# Nanobody mutants against the ribonuclease P protein component

The target was the ribonuclease P protein component from Eubacteriales.

Target sequence: MNKAYRLRKNREFQYVYRRGKSSATAHMVLIVAKRRDKGIKIGFSISKKIGCAVVRNRIKRQMREAVRVEIPRIKPGHTLIFVARAPITKMNFGGLQKDMVYLMKRTKVWMEEP

Starting nanobody, numbered sequentially along the chain: QVQLQESGGGSVQAGGSLTLSCAASGYTYSIWAIGWFRQAPGKENEGVAAIYLDIPFTTYADSVKGRFTISRDNAKDTVYLRMNSLKPEDTAIYYCASFLAGTVRTGKPDYWGQGTQVTVSS

This is the structural model for those sequences.
Amino acid sequence: MNKAYRLRKNREFQYVYRRGKSSATAHMVLIVAKRRDKGIKIGFSISKKIGCAVVRNRIKRQMREAVRVEIPRIKPGHTLIFVARAPITKMNFGGLQKDMVYLMKRTKVWMEEP
Amino acid sequence: QVQLQESGGGSVQAGGSLTLSCAASGYTYSIWAIGWFRQAPGKENEGVAAIYLDIPFTTYADSVKGRFTISRDNAKDTVYLRMNSLKPEDTAIYYCASFLAGTVRTGKPDYWGQGTQVTVSS
Repeated sequence: MNKAYRLRKNREFQYVYRRGKSSATAHMVLIVAKRRDKGIKIGFSISKKIGCAVVRNRIKRQMREAVRVEIPRIKPGHTLIFVARAPITKMNFGGLQKDMVYLMKRTKVWMEEP
Repeated sequence: QVQLQESGGGSVQAGGSLTLSCAASGYTYSIWAIGWFRQAPGKENEGVAAIYLDIPFTTYADSVKGRFTISRDNAKDTVYLRMNSLKPEDTAIYYCASFLAGTVRTGKPDYWGQGTQVTVSS
């Protein structure tokens, strides 16, 4: 995933947690908030409850790769945070990607055409 | 199905402290947030504090900031509300409540505890 799309600052995460709309599957939660600009920022929240650092880094890499191909279909001007839930450790890549797309549709940040 | 059980209520003098506990059981993996609400006699129910179980985020009502602390014991599915510097206006029935992740910003918790009385004397 291009570094320009990465959400990095703790303050920006806290803003989305406070103001964002959320939707969930058994495996993850998506929180979305509108931005002042027309950019797209994507963050991941993977609690220590999920596993050790190796496991958490693997899940983060999988989530980044799964969302990367979908970025052209994300409505501009939004910040997205994907929050891992414990059952995510048992998902394959295809299932993880389907959950992400489903959640983007439910939170109305999905575009049928880029 | 989520069950919530409050404990730790009681009577205390103004300036004192109490800690409330909320033990969650049942389908606790489905819980997005646990909050404390209170209702004083003749007043509307109000949110006091909330802790989000899958993200590092807590909220407080302005009236309790700096005095109350919400925390969690991950090993026991238990949430605590430590209440310091209590005032007579903190007197209320305190309820633990849970929000499931699919219940976005409705302001209505999905499951409620039975409530615990907190009384603060002058």

All structures and binding effects described here were computed, and none were measured.

## CDR2 side chains

The binder with F57→P was predicted to be a far weaker hit than the parent sequence, at this point the starting nanobody. Its F57 had rested against Y17 and R18 on a target helix, whereas the mutant could not be placed reliably. Proline removes the aromatic face and constrains the backbone, and either could have unsettled CDR2.

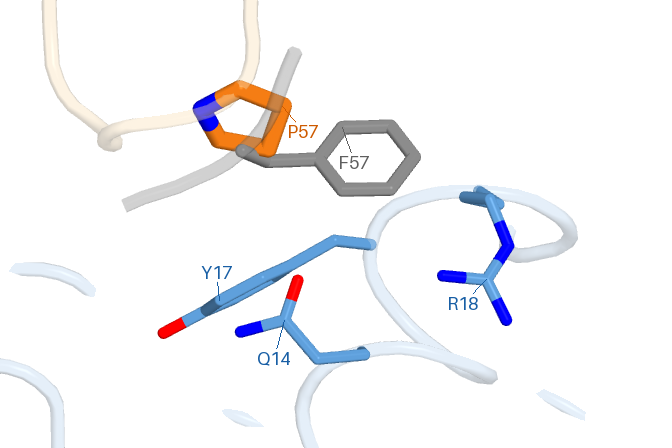
F57→P near target Q14, Y17 and R18, with the old side chain gray, the new one orange and target residues blue. The close-ups each come from a single predicted structure, whose polar contacts are dashed; a bond that most other predictions lack is treated as absent in the text.

When F57→Y and R105→G were introduced together, predicted binding declined. Tyrosine added a hydroxyl to the ring facing target Y17 and R18, while glycine removed the CDR3 side chain that had hydrogen-bonded to the backbone of target G20. No dependable complex emerged, and either mutation could have been responsible.

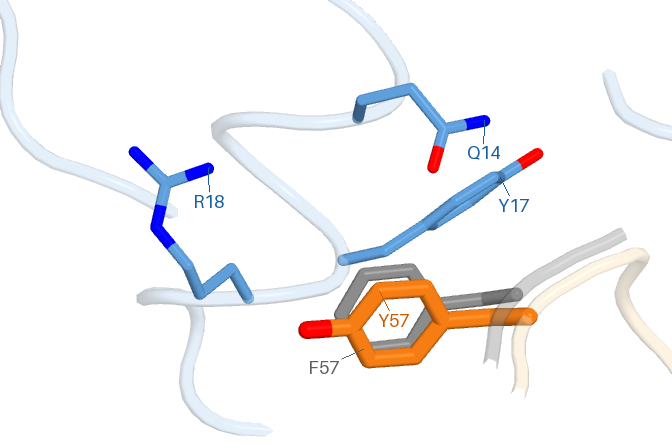
F57→Y beside target Q14, Y17 and R18.

In the same binder, D54→Y severely impaired modelled binding. D54 had only grazed target S45, S47, V83 and R85, and the mutant's placement was uncertain. A bulky neutral ring probably suited this basic neighborhood less than a small acid did.

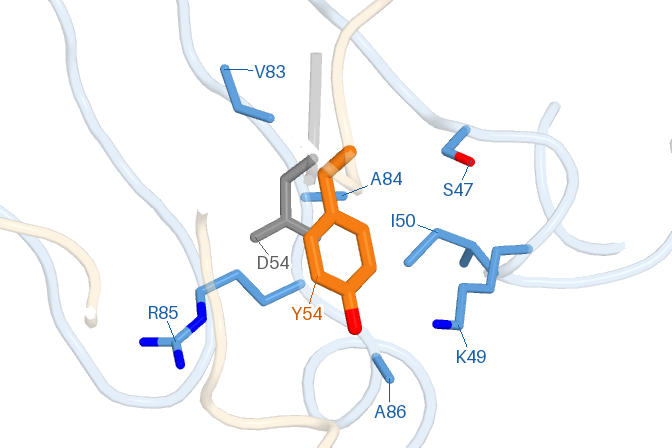
D54→Y among target S47, K49, V83 and R85.

The binder bearing F57→W, T59→Q and V104→I underperformed the parent sequence in the predictions, with no well-defined binding mode. Of the three original residues, only F57 had made steady target contact. The larger indole may have fitted poorly against target Y17 and R18, though it was not tested alone.

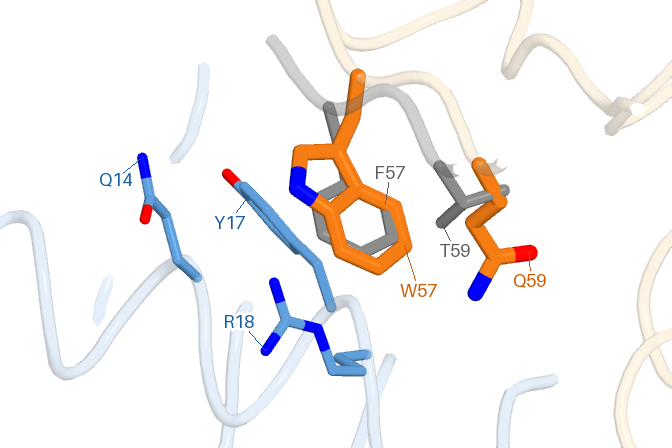
F57→W and T59→Q, with target Q14, Y17 and R18.

## CDR1 together with CDR2

With the parent sequence as the baseline, Y29→H plus F57→L lowered predicted affinity. Binder Y29 had hydrogen-bonded to target R85 through the backbone, a bond that need not depend on its side chain, and leucine took away the flat ring at 57. The modelled complex was too uncertain to show which contacts survived.

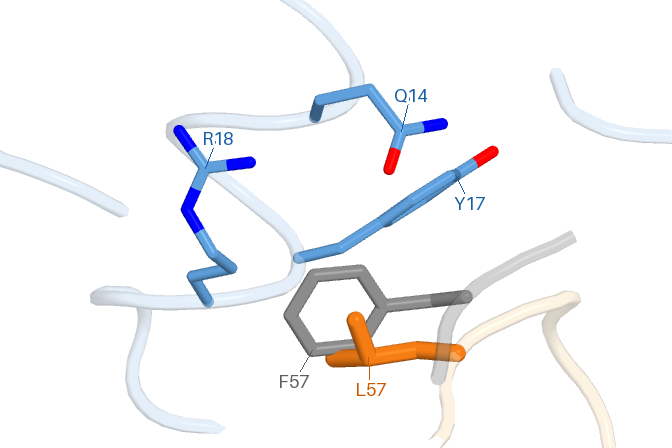
F57→L next to target Q14, Y17 and R18.

The mutant with Y29→F and P56→A was a weaker predicted hit and had no reliable placement. Binder P56 had leaned on target Y17 and made a backbone hydrogen bond to target Q14. Alanine may have loosened that stretch of loop, but the hydroxyl lost at 29 could also have mattered.

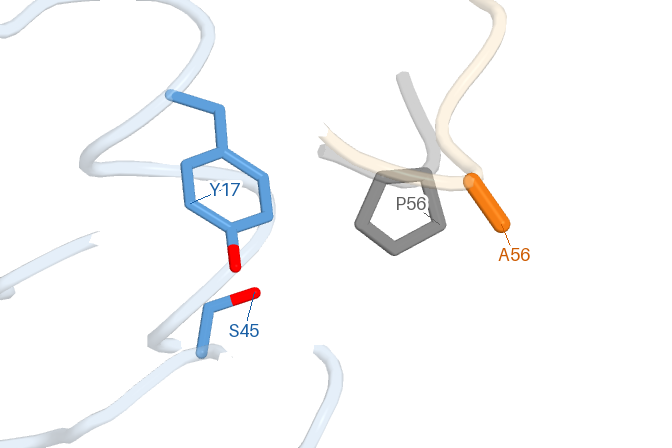
P56→A, with target Y17 and S45.

When Y29→W, S30→T and F57→Y were combined, predicted binding fell sharply. Both CDR1 residues that had made backbone hydrogen bonds to target R85 became bulkier, and the ring at 57 again gained a hydroxyl. Without a trustworthy structure, the loss could not be traced to any one of them.

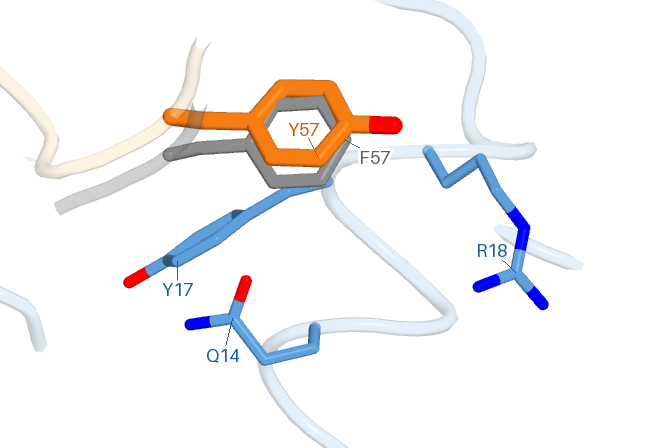
F57→Y alongside target Q14, Y17 and R18.

## Positions 54 to 57 and their surroundings

Introduced together, D54→E and G102→S improved predicted binding, and this mutant became the parent sequence. Glutamate, one carbon longer than aspartate, lay against target R85 and formed a salt bridge with it. Binder S102 brushed target S22, while neighboring A101 gained a backbone hydrogen bond to S22 and contact with target V29. Binder S30 lost its bond to R85. The longer reach of the acid was a plausible cause, although the CDR3 change may have contributed.

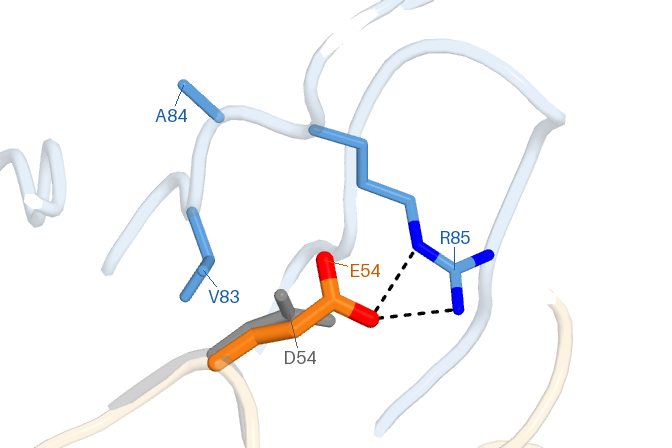
D54→E beside target V83, A84 and R85.

The binder bearing E54→W and I55→Y was predicted to perform far below this new parent sequence. Tryptophan removed the acid paired with target R85, and tyrosine put a large polar ring where I55 had nestled against target Y17 and V83. No convincing complex formed in the model, possibly through both crowding and lost charge pairing.

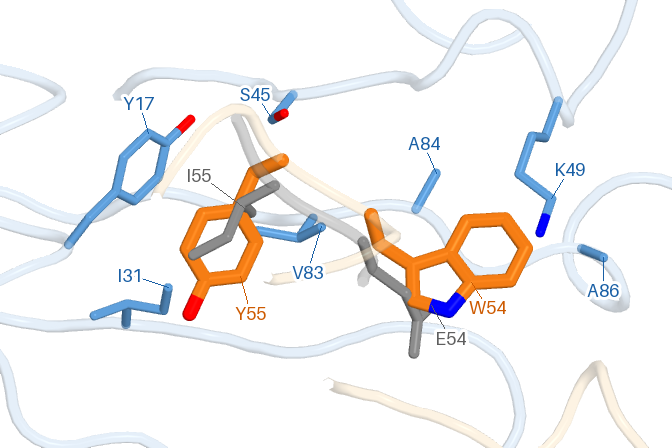
E54→W and I55→Y, with target Y17, S45, K49 and V83.

Against the same baseline, F57→L alone lowered computed affinity. Leucine still touched target Y17 and R18, but binder E54 no longer lay snugly along target R85. Hydrophobic contact alone therefore seemed insufficient at 57, where a flat ring can offer a better face to tyrosine and arginine.

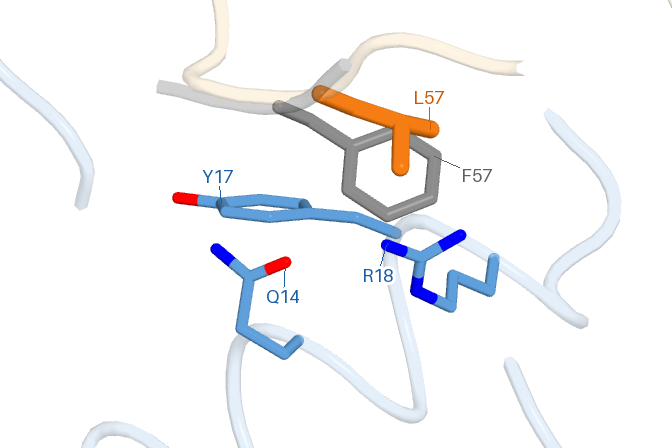
F57→L with target Q14, Y17 and R18.

## CDR2 together with CDR3

The binder with I55→L, A101→F and R105→G was a much weaker predicted hit. L55 kept the contacts with target Y17 and V83, but F101 met target T25 and A26 instead of S22 and V29. Glycine gave up R105's hydrogen bonds to the target backbone at R19 and G20, along with its contact with G20 and K21.

Elsewhere, binder P56 lost target Q14 and Y17, and binder W32 lost target V83. Binder S30 regained its bond to target R85 and T103 reached target S22 and S23, apparently too little to compensate for the shifted interface.

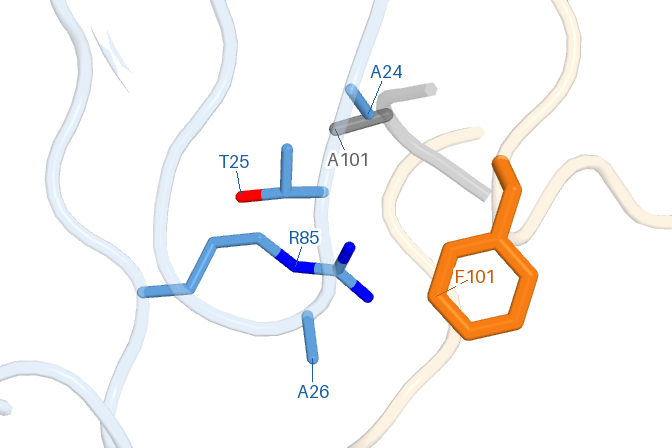
A101→F near target A24, T25, A26 and R85, with the old binder laid onto the new pose.

When I55→F, P56→F and R105→Y were introduced, predicted binding dropped steeply and the binder's position became uncertain. Two large rings replaced compact residues against target Y17, and a third replaced the arginine bonded to the target's R19 and G20 backbone. Crowding and lost hydrogen bonds were both plausible causes.

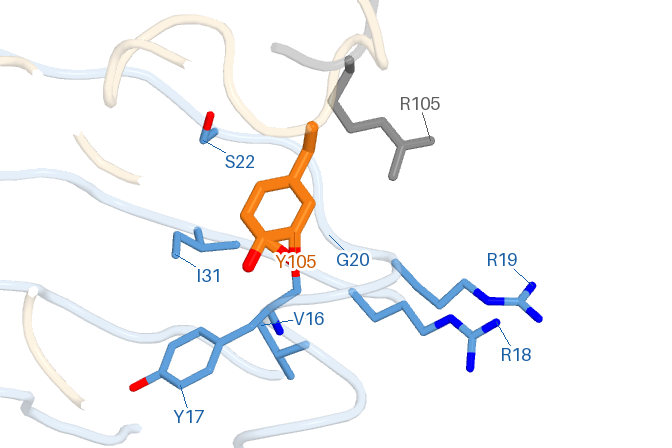
R105→Y near target Y17, R18, R19, G20 and S22.

On its own, I55→T greatly impaired modelled binding, leaving no dependable pose. Threonine keeps isoleucine's branching but is smaller and polar, which suggested that target Y17 and V83 needed a fully nonpolar partner.

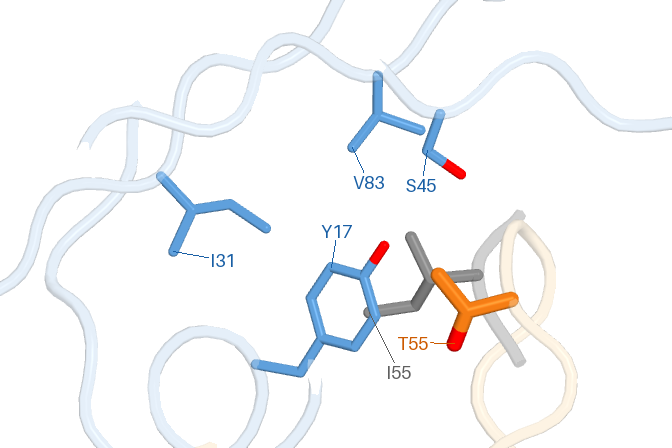
I55→T among target Y17, I31, S45 and V83.

The binder bearing V104→S fell far short of the parent sequence in the predictions. Valine had only skimmed target S22. Serine made no lasting contact, and binder A101 lost its hold on target V29. So large an effect from so light a contact suggested that valine helped shape CDR3.

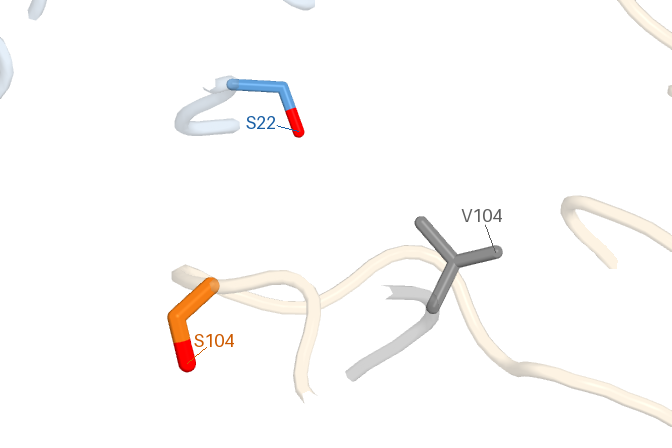
V104→S near target S22, with the old binder laid onto the new pose.

## CDR1 and the flanks of CDR2 and CDR3

Relative to the parent sequence, S30→D, T58→F and T103→S raised predicted affinity, and all three were carried forward. Binder D30 turned a glancing contact with target R85 into a salt bridge, while E54 left R85 to pair with target K49. Binder F58 just reached target R18, and position 103 still made no steady contact.

Binder V104 settled against target S22 and S23, although A101 lost its hydrogen bond to S22. Giving two basic target residues an acid each was a plausible explanation for the gain, but no mutation was isolated.

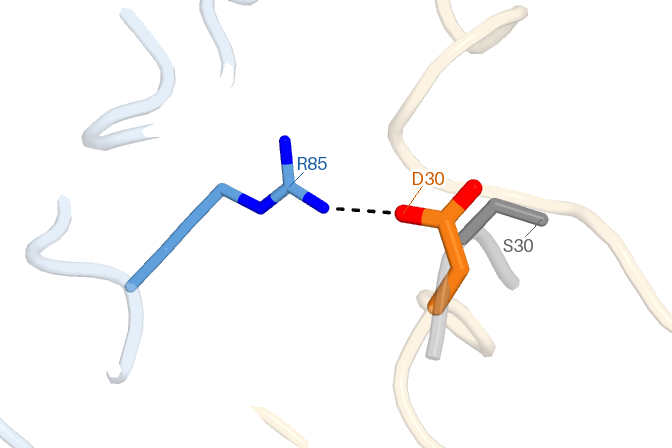
S30→D beside target R85.

The binder with L100→S was a far weaker predicted hit than the updated parent sequence. Neither side chain steadily touched the target, yet binder V104 lost target S22 and S23, and binder R105 came away from target R106. Leucine may have supported the CDR3 conformation from within the nanobody.

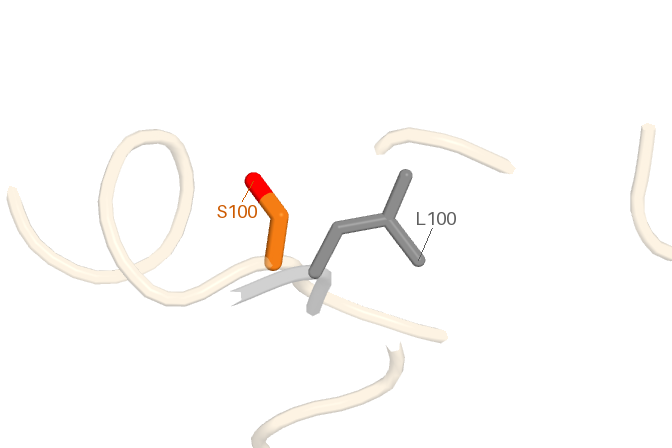
L100→S, with no target residue close enough to be drawn.

When F99→L was introduced, predicted binding improved, and the mutation was kept. Neither residue made lasting contact with the target, so the contacts did not explain the gain.

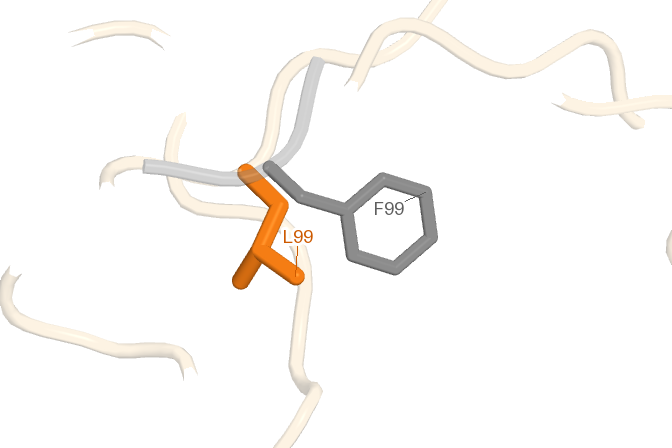
F99→L, with no target residue near enough to show.

## The resulting interface

The best design carried S30→D, D54→E, T58→F, F99→L, G102→S and T103→S. It was predicted to bind far better than the starting nanobody, with a confidently modelled interface.

Final sequence: QVQLQESGGGSVQAGGSLTLSCAASGYTYDIWAIGWFRQAPGKENEGVAAIYLEIPFFTYADSVKGRFTISRDNAKDTVYLRMNSLKPEDTAIYYCASLLASSVRTGKPDYWGQGTQVTVSS

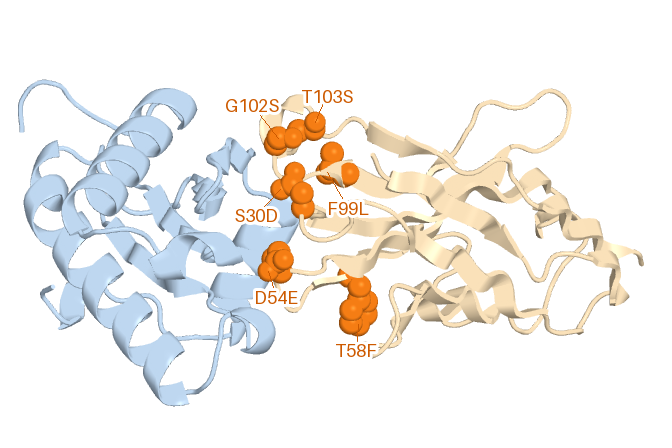
The whole final complex, with the target pale blue, the binder pale orange and side chains that differ from the start as orange spheres.

The predictions favored a nonpolar center with acids beside it. Binder W32 covered target V29, I31 and V83, though it was never varied. Aliphatic I55 met target Y17 and V83, P56 met Y17 and Q14, and aromatic F57 met Y17 and R18. Binder D30 and E54 paired with target R85 and K49, respectively. In CDR3, small A101 lay against target R85 and V104 against target S22 to A24, probably supported by hydrophobic L100.

Binder R72 sat near target K49, and binder R105 against target R106, both like-charge pairings. R72 was never changed, and R105 was replaced only in combinations that scored worse, so neither was shown to be dispensable.

The predictions argued against large aromatics at binder position 54, a small polar residue at 55, proline or leucine at 57, and serine at 100 or 104. Rings at 55, 56 and 101 also fared badly, but only alongside other mutations. Above all, the models favored keeping I55, P56 and F57 intact while offering carboxylates to the target's R85 and K49.